Student: This site looks like a charge problem. The target's helices present Arg11, Lys14, Lys17, Arg61 and Lys63, all positive, while Val60 offers a greasy patch and Glu58 a lone negative charge nearby. A binder has to answer the charges without losing the greasy contacts. The target is a DUF2750 domain-containing protein from Flavobacteriales, and the binder is an 83-residue minibinder.
Target: MFQDSITLKNRHQKFIKTVSENGIVYGLKSKNGFATSSSTQFEDDDGNPIGMICFWAEKVRAKSCAKDEWKKYNVTEIPLAEFMENWCVGMANDGLLIGTQFDQNLFGHEIEPLDLILELTSELKSIGKDLNFRKFNGIADLEKQVKESKN
Starting binder: MTEEELKELMKQVKENNEKALDLKREFEKNGVKPEDNPVPAVYGRMLMQIMDQVDMADFAGEISPEAAKEAKALIAKSYEAIQ

Here is the predicted structure of the unmutated complex.
Amino acid sequence: MFQDSITLKNRHQKFIKTVSENGIVYGLKSKNGFATSSSTQFEDDDGNPIGMICFWAEKVRAKSCAKDEWKKYNVTEIPLAEFMENWCVGMANDGLLIGTQFDQNLFGHEIEPLDLILELTSELKSIGKDLNFRKFNGIADLEKQVKESKN
Amino acid sequence: MTEEELKELMKQVKENNEKALDLKREFEKNGVKPEDNPVPAVYGRMLMQIMDQVDMADFAGEISPEAAKEAKALIAKSYEAIQ
Repeated sequence: MFQDSITLKNRHQKFIKTVSENGIVYGLKSKNGFATSSSTQFEDDDGNPIGMICFWAEKVRAKSCAKDEWKKYNVTEIPLAEFMENWCVGMANDGLLIGTQFDQNLFGHEIEPLDLILELTSELKSIGKDLNFRKFNGIADLEKQVKESKN
Repeated sequence: MTEEELKELMKQVKENNEKALDLKREFEKNGVKPEDNPVPAVYGRMLMQIMDQVDMADFAGEISPEAAKEAKALIAKSYEAIQ
């Protein structure tokens, strides 16, 4: 439905603002790793749905998805710096997508990890925040390297 | 949605929380197992939809960020209570 598409984009924008303000991202983790899904919108070069890992800005949104096949997963906090430099960069290298703010019917926003990094660095700059990374000298350095890799 | 409409919506959430808890307990009294009780799933879904409405109003500038944060805190508490 058209209304649902606007809602998903609004949820994604709230993800960006909320995680930038709070410094925390939520995921669903078991002892065997994080919950995975497949894109409904994007395919790889072989015509297979691209793999995806979902993340949330609010604990309760993540928890609302921990049912059915995801019932064994627990809500897990990830620091924003770790999310950006390890998860987003690593998922980009693995060719995975990120799902943000998915609901219990598994509707949500799908985004490439490097594009998500750029949305986050933009928001962090706009609110006057920086982050301590192990591999980068602040968000400006991470942003620069991501932009260079996409060209 | 206006801030006046948000206040009425949150009042309705508080009233519906009690009705949902009562209904959940009625299923329990009738021997329905927790995994078969429909109330946590159905009401939980309604609460997440209300959270989406709040976020949309906040993004559109129709309510203050502070009002949105307060409303989302109530919705989150309501969700935990019905599970």

Tutor: Keep one caution in mind: the structures and the binding effects here are all computed from models, and no experiment has tested them. The starting binder meets the target mainly through its helices 2 and 3. Each mutation is made on the current lead, which for now is the starting binder.

Student: Let's begin on helix 3 with K72R. The binder's Lys72 touches target Glu58 and forms a salt bridge with it, though target Lys14, a like charge, is close. Does the variant gain or lose affinity?

Tutor: It is predicted to lose affinity, so the starting binder stays the lead. The model doesn't place this variant reliably, so there are no new contacts to read. Arginine keeps the positive charge, so charge alone doesn't explain the drop; arginine's larger head group may fit less well.

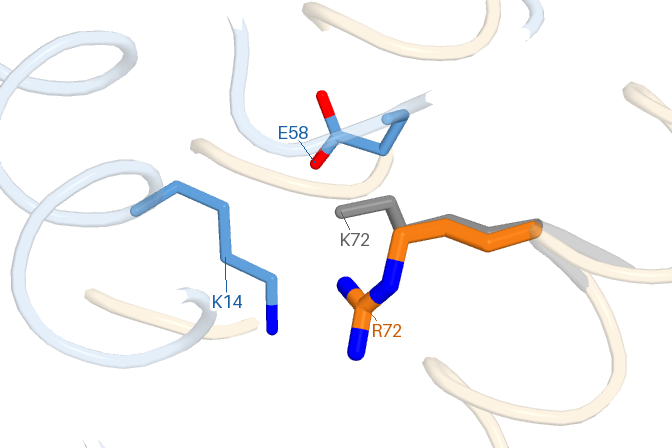
K72R on the binder, with the old side chain in gray, the new one in orange and target residues Lys14 and Glu58 in blue. Each close-up shows one of several predicted models, with close polar atoms joined by dashes; a bond that most other predictions lack is treated as absent in the text.

Student: Next is E80V, also on helix 3. The binder's Glu80 rests against target Val60 and makes a salt bridge with target Lys63. Is predicted binding lower or higher with valine?

Tutor: Lower, and the lead is unchanged. Again the modelled arrangement is too uncertain to list contacts. Valine could suit Val60, but it has no charge to pair with Lys63, which is probably the costlier loss.

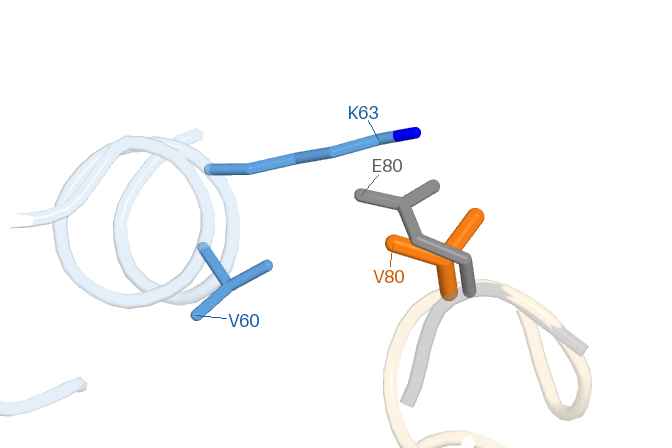
E80V laid onto the earlier design's pose, near target residues Val60 and Lys63.

Student: Now helix 2, with D55E. The binder's Asp55 touches target Lys14 and forms a salt bridge with target Arg61, despite having the like-charged Glu58 of the target close by. Would this mutation disrupt binding?

Tutor: Yes, severely, according to the prediction, and the lead stays put. No dependable pose emerges. Glutamate has the same charge but a longer side chain, so the likely inference is that this spot is sensitive to length.

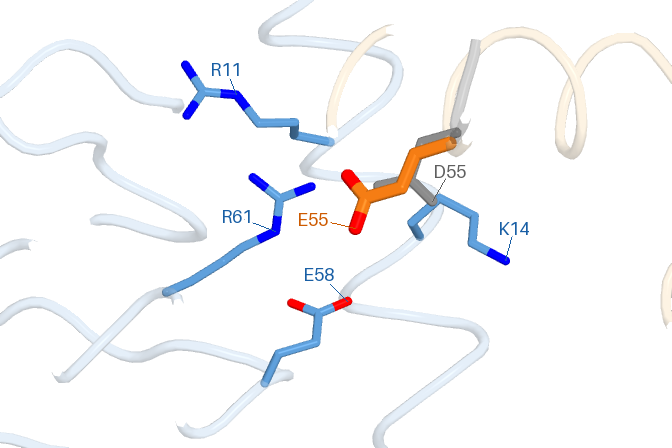
D55E laid onto the earlier design's pose, with target residues Arg11, Lys14, Glu58 and Arg61.

Student: What about M48Y? On helix 2, the binder's Met48 lies against target Val60, Arg61 and Ser64. Does tyrosine gain or lose affinity there?

Tutor: It loses a great deal of predicted affinity, and the lead is kept. The new residue's contacts can't be trusted. A bulky, rigid aromatic ring probably fits this patch less well than methionine's slim, flexible chain.

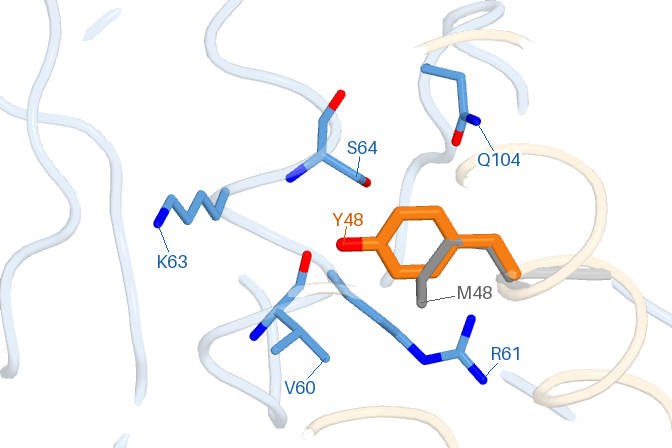
M48Y laid onto the earlier design's pose, around target residues Val60, Arg61, Lys63, Ser64 and Gln104.

Student: Farther along helix 2, F59R replaces an aromatic residue with a charged one. The binder's Phe59 touches target Asn10 and Gln13. Is predicted binding lower or higher?

Tutor: Neither; it comes out essentially the same, so the mutation isn't carried forward. Arg59 still touches Gln13 but no longer Asn10. The phenylalanine may have been contributing little, since a very different side chain does about as well.

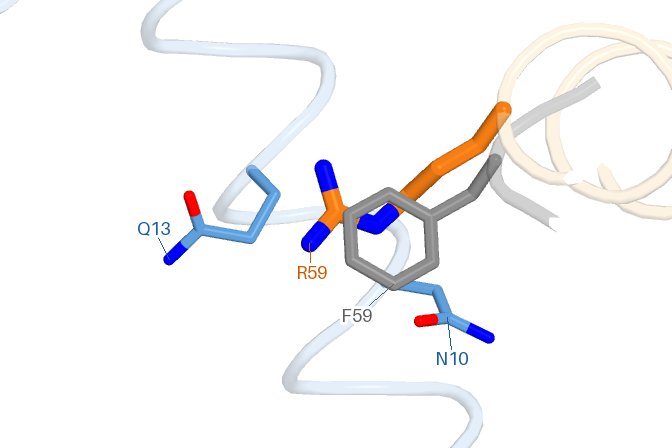
F59R on the binder, facing target residues Asn10 and Gln13.

Student: Back on helix 3, consider Y79L. The binder's Tyr79 sits against target Lys63 and Ser64. Would leucine disrupt binding?

Tutor: Yes, binding is predicted to weaken, and the lead stands. The variant has no trustworthy pose. Leucine is greasy but lacks both the aromatic ring and the polar hydroxyl, either of which may matter beside a lysine and a serine.

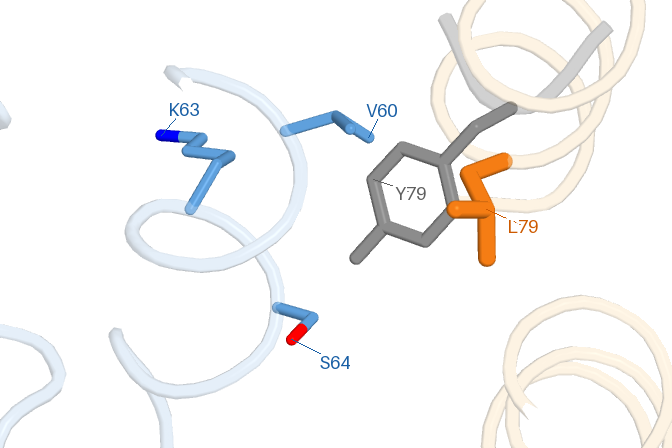
Y79L on the binder, near target residues Val60, Lys63 and Ser64.

Student: The next round is D52S on helix 2. The binder's Asp52 touches target Thr7 and Arg11, and makes salt bridges with both Arg11 and Arg61. Gain or loss of affinity?

Tutor: A large predicted loss, so the lead doesn't change. The model is unsure how this variant would sit. Serine is polar but uncharged, so it can't form a salt bridge with either arginine, which likely explains much of the damage.

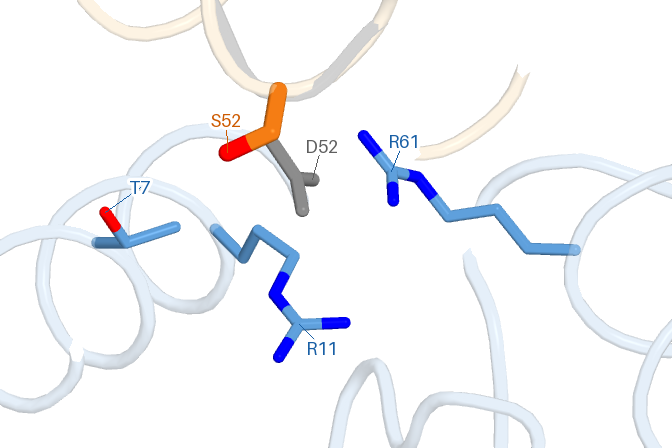
D52S laid onto the earlier design's pose, with target residues Thr7, Arg11 and Arg61.

Student: D55Q returns to the binder's Asp55, which contacts target Lys14 and pairs with target Arg61, near target Glu58. Does predicted binding go lower or higher?

Tutor: Much lower, and the lead is retained. There is no reliable placement to inspect. Glutamine is longer than aspartate and also neutral, so it probably gives up the pairing with Arg61 and fits no better than glutamate.

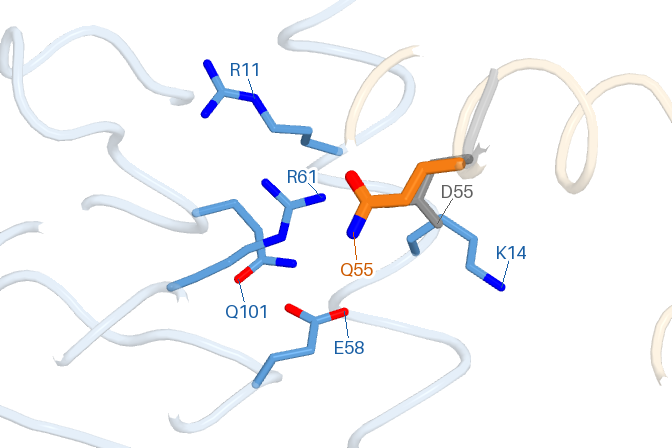
D55Q laid onto the earlier design's pose, with target residues Arg11, Lys14, Glu58, Arg61 and Gln101.

Student: And D52A? That removes the acid touching target Thr7 and Arg11 and bridging to target Arg11 and Arg61. Would it disrupt binding?

Tutor: Yes, very strongly by prediction, leaving the lead as it is. The predicted complex is too uncertain to read contacts from. Alanine is small and uncharged, so two target arginines probably lose their acidic partner, as with serine.

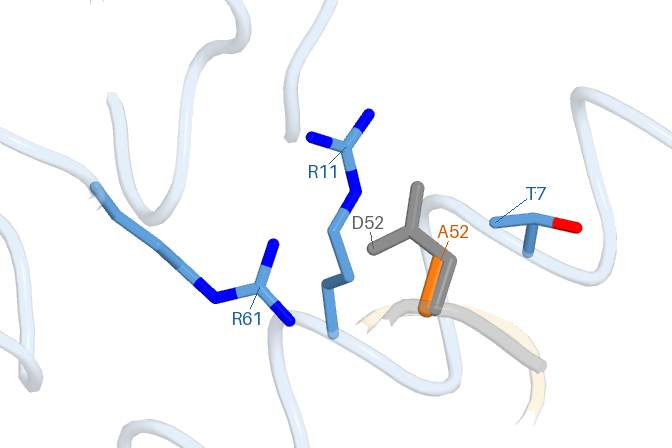
D52A laid onto the earlier design's pose, beside target residues Thr7, Arg11 and Arg61.

Student: A76I enlarges a small residue on helix 3. The binder's Ala76 touches only target Val60. Does the variant gain or lose affinity?

Tutor: Neither; predicted affinity is about unchanged, and the lead remains. Ile76 still meets Val60. Nearby, the binder's Tyr79 side chain gains a hydrogen bond to the backbone of target Ser64 but loses its contact with target Lys63. Those shifts may offset each other.

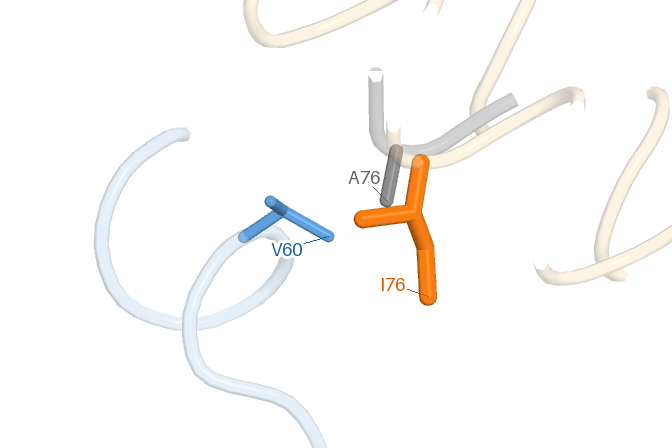
A76I on the binder, against target residue Val60.

Student: A76L puts a different greasy side chain at the same spot, where the binder's Ala76 meets target Val60. Lower or higher?

Tutor: Lower, by prediction, so alanine stays in the lead. The pose isn't dependable. Leucine and isoleucine are equal in size, so bulk alone can't be the reason; the side chain's shape may matter, but no contacts confirm it.

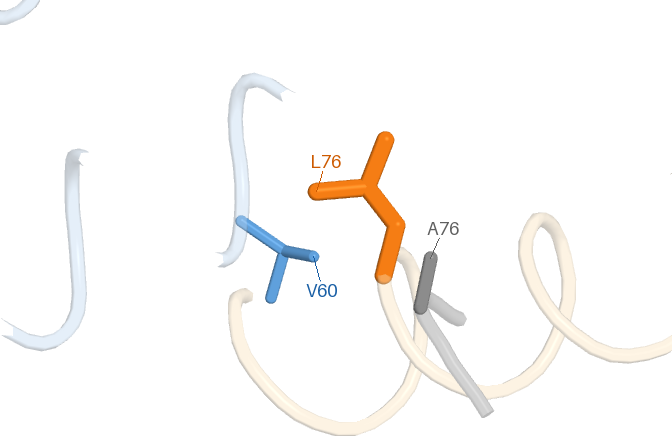
A76L on the binder, against target residue Val60.

Student: E80D shortens the acid on helix 3. The binder's Glu80 touches target Val60 and makes a salt bridge with target Lys63. Would this disrupt binding?

Tutor: No, it is predicted to enhance binding, and E80D becomes the current lead. Asp80 keeps the salt bridge with Lys63 while dropping the contact with Val60. The shorter acid may suit this spot better, with its charge still answered.

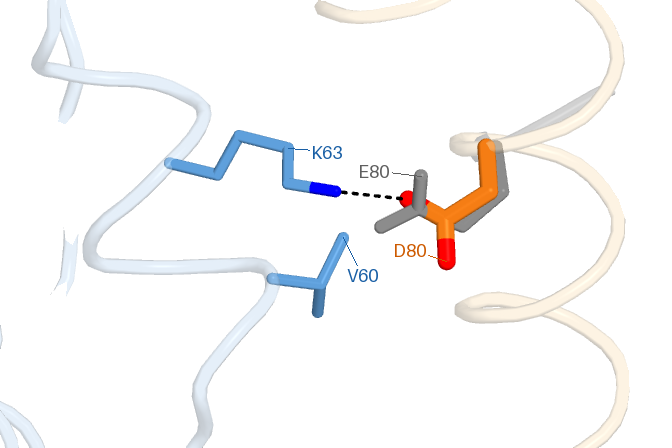
E80D on the binder, near target residues Val60 and Lys63.

Student: On that new lead, D52E lengthens the acid on helix 2. The binder's Asp52 touches target Thr7 and Arg11, with salt bridges to Arg11 and Arg61. Is affinity gained or lost?

Tutor: Lost, and by a wide margin in the prediction, so the E80D design remains the lead. No confident arrangement is found. The negative charge is still there, so the extra length is the likely trouble. Serine and alanine suggest that the charge matters too.

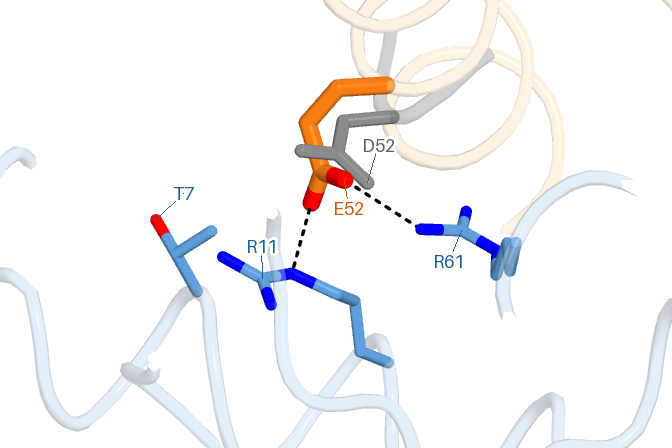
D52E on the binder, with target residues Thr7, Arg11 and Arg61.

Student: F59L revisits the far part of helix 2. In the current lead, the binder's Phe59 touches only target Gln13. Is predicted binding lower or higher with leucine?

Tutor: Much higher, and F59L joins E80D in the lead. Leu59 touches target Asn10, Gln13, Lys14 and Lys17. A compact, flexible greasy side chain probably nestles among these residues, including the carbon chains of the lysines, better than a flat ring.

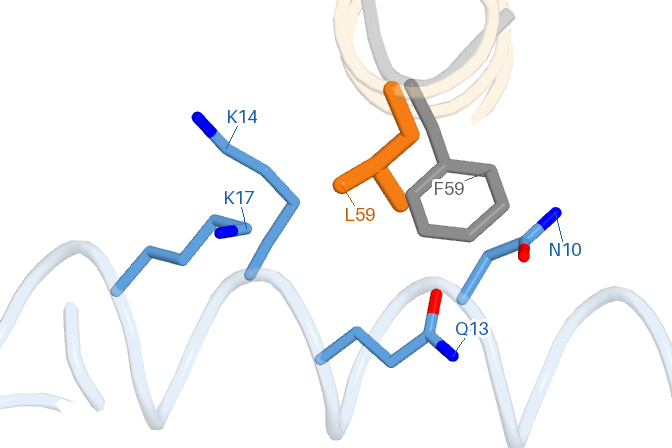
F59L on the binder, among target residues Asn10, Gln13, Lys14 and Lys17.

Student: K72R comes up again, now on this lead. The binder's Lys72 still touches and pairs with target Glu58, with target Lys14 close. Would it disrupt binding here?

Tutor: Yes, and the predicted loss is large, so Lys72 stays. Yet Arg72 keeps the same contacts, including the salt bridge with Glu58. Elsewhere, the binder's Met48 loses target Ser64, and its Arg45 now lies close to the like-charged Lys67 of the target. Those changes look small for so large a drop, so the contacts don't fully explain it.

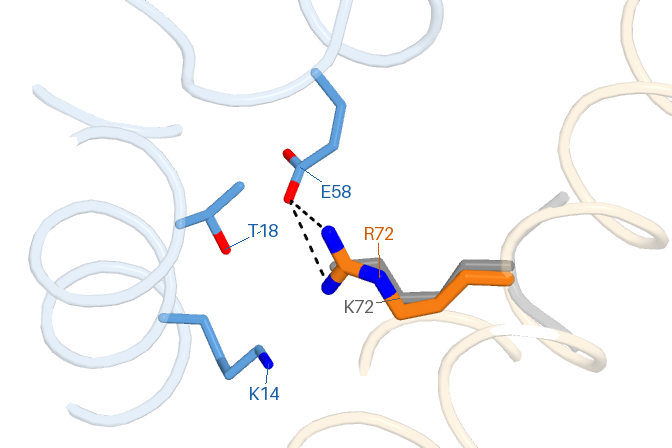
K72R on the later lead, with target residues Lys14, Thr18 and Glu58.

Student: R45F lies near the start of helix 2. The binder's Arg45 makes only a marginal contact with target Gln104. Does phenylalanine gain or lose affinity?

Tutor: It gains predicted affinity, and the lead now carries E80D, F59L and R45F. Phe45 lies against target Met1 and Gln104. A greasy aromatic ring is a natural partner for methionine, which plausibly accounts for the gain.

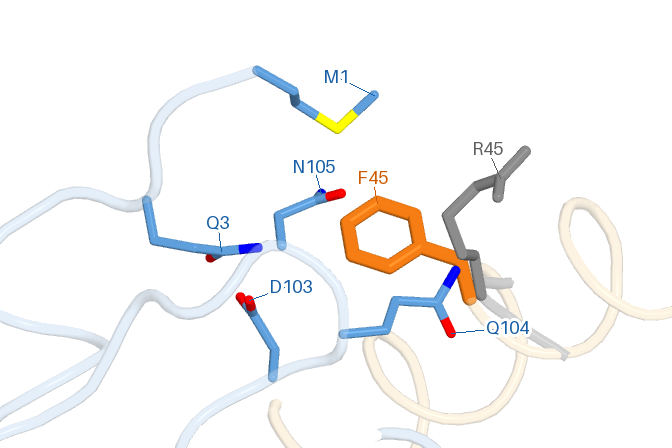
R45F on the binder, facing target residues Met1, Gln3, Asp103, Gln104 and Asn105.

Student: Then Y79K on helix 3. In this lead, the binder's Tyr79 touches target Val60, Lys63 and Ser64. Lower or higher?

Tutor: Far lower in the prediction, so the tyrosine stays. The variant can't be placed with confidence. Lysine loses the aromatic ring and brings a positive charge towards target Lys63, so repulsion is a likely contributor.

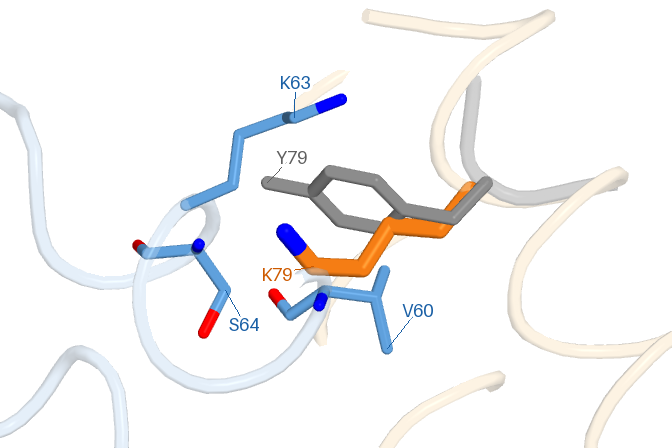
Y79K laid onto the earlier design's pose, near target residues Val60, Lys63 and Ser64.

Student: D55N keeps the size of the binder's Asp55 but removes its charge. The aspartate touches target Lys14 and pairs with target Arg61, with target Glu58 close. Would this disrupt binding?

Tutor: Yes, profoundly, by prediction, and the lead is unchanged. Again, no reliable pose is available. Since asparagine nearly matches aspartate in size, the lost negative charge is the likeliest cause.

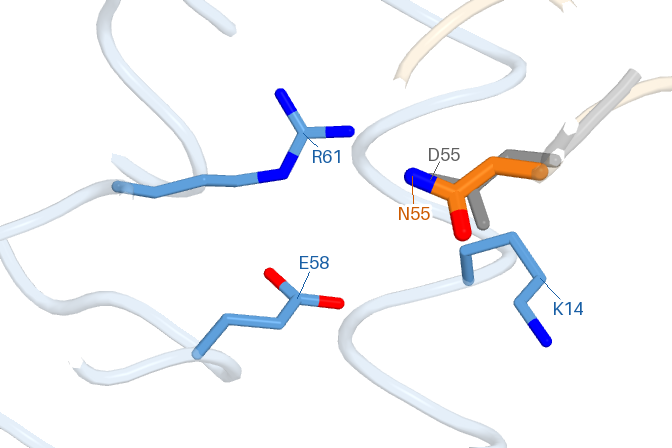
D55N laid onto the earlier design's pose, with target residues Lys14, Glu58 and Arg61.

Student: So which design finishes best?

Tutor: The one carrying R45F, F59L and E80D, predicted to bind far more strongly than the starting binder.
Final binder: MTEEELKELMKQVKENNEKALDLKREFEKNGVKPEDNPVPAVYGFMLMQIMDQVDMADLAGEISPEAAKEAKALIAKSYDAIQ

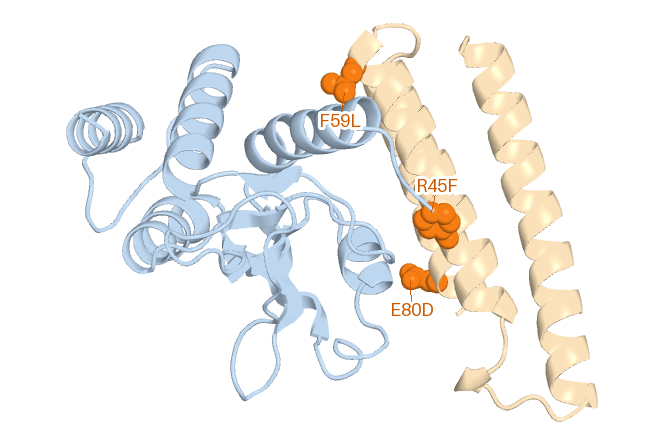
The whole final complex, with the target in pale blue, the binder in pale orange and the side chains that differ from the start as orange spheres.

Student: What does this target want from a binder, then?

Tutor: The predictions favor short acids facing its positive charges. Asp52, between target Arg11 and Arg61, and Asp55, beside Lys14 and Arg61, look least replaceable: losing the charge or lengthening the side chain costs a lot at both. At position 80, aspartate is favored over glutamate for meeting Lys63, and valine does worse than either.

Student: And the greasy positions?

Tutor: They favor a good fit over sheer bulk. Leucine is preferred at 59, among Asn10, Gln13, Lys14 and Lys17, where phenylalanine and arginine score about alike. Phenylalanine at 45 beats arginine by reaching Met1 and Gln104, though no other residue is tried there. Met48 is favored over tyrosine against Val60, Arg61 and Ser64. Next to Val60, position 76 accepts alanine or isoleucine but not leucine, for reasons that remain unclear.

Student: That leaves 72 and 79.

Tutor: Keep Lys72 opposite Glu58, since arginine does worse in both backgrounds even when it keeps the salt bridge. Keep Tyr79 by Val60, Lys63 and Ser64, where leucine is worse and lysine much worse. Above all, the predictions advise against neutralizing or lengthening the acids at 52 and 55, and against adding positive charge beside Lys63.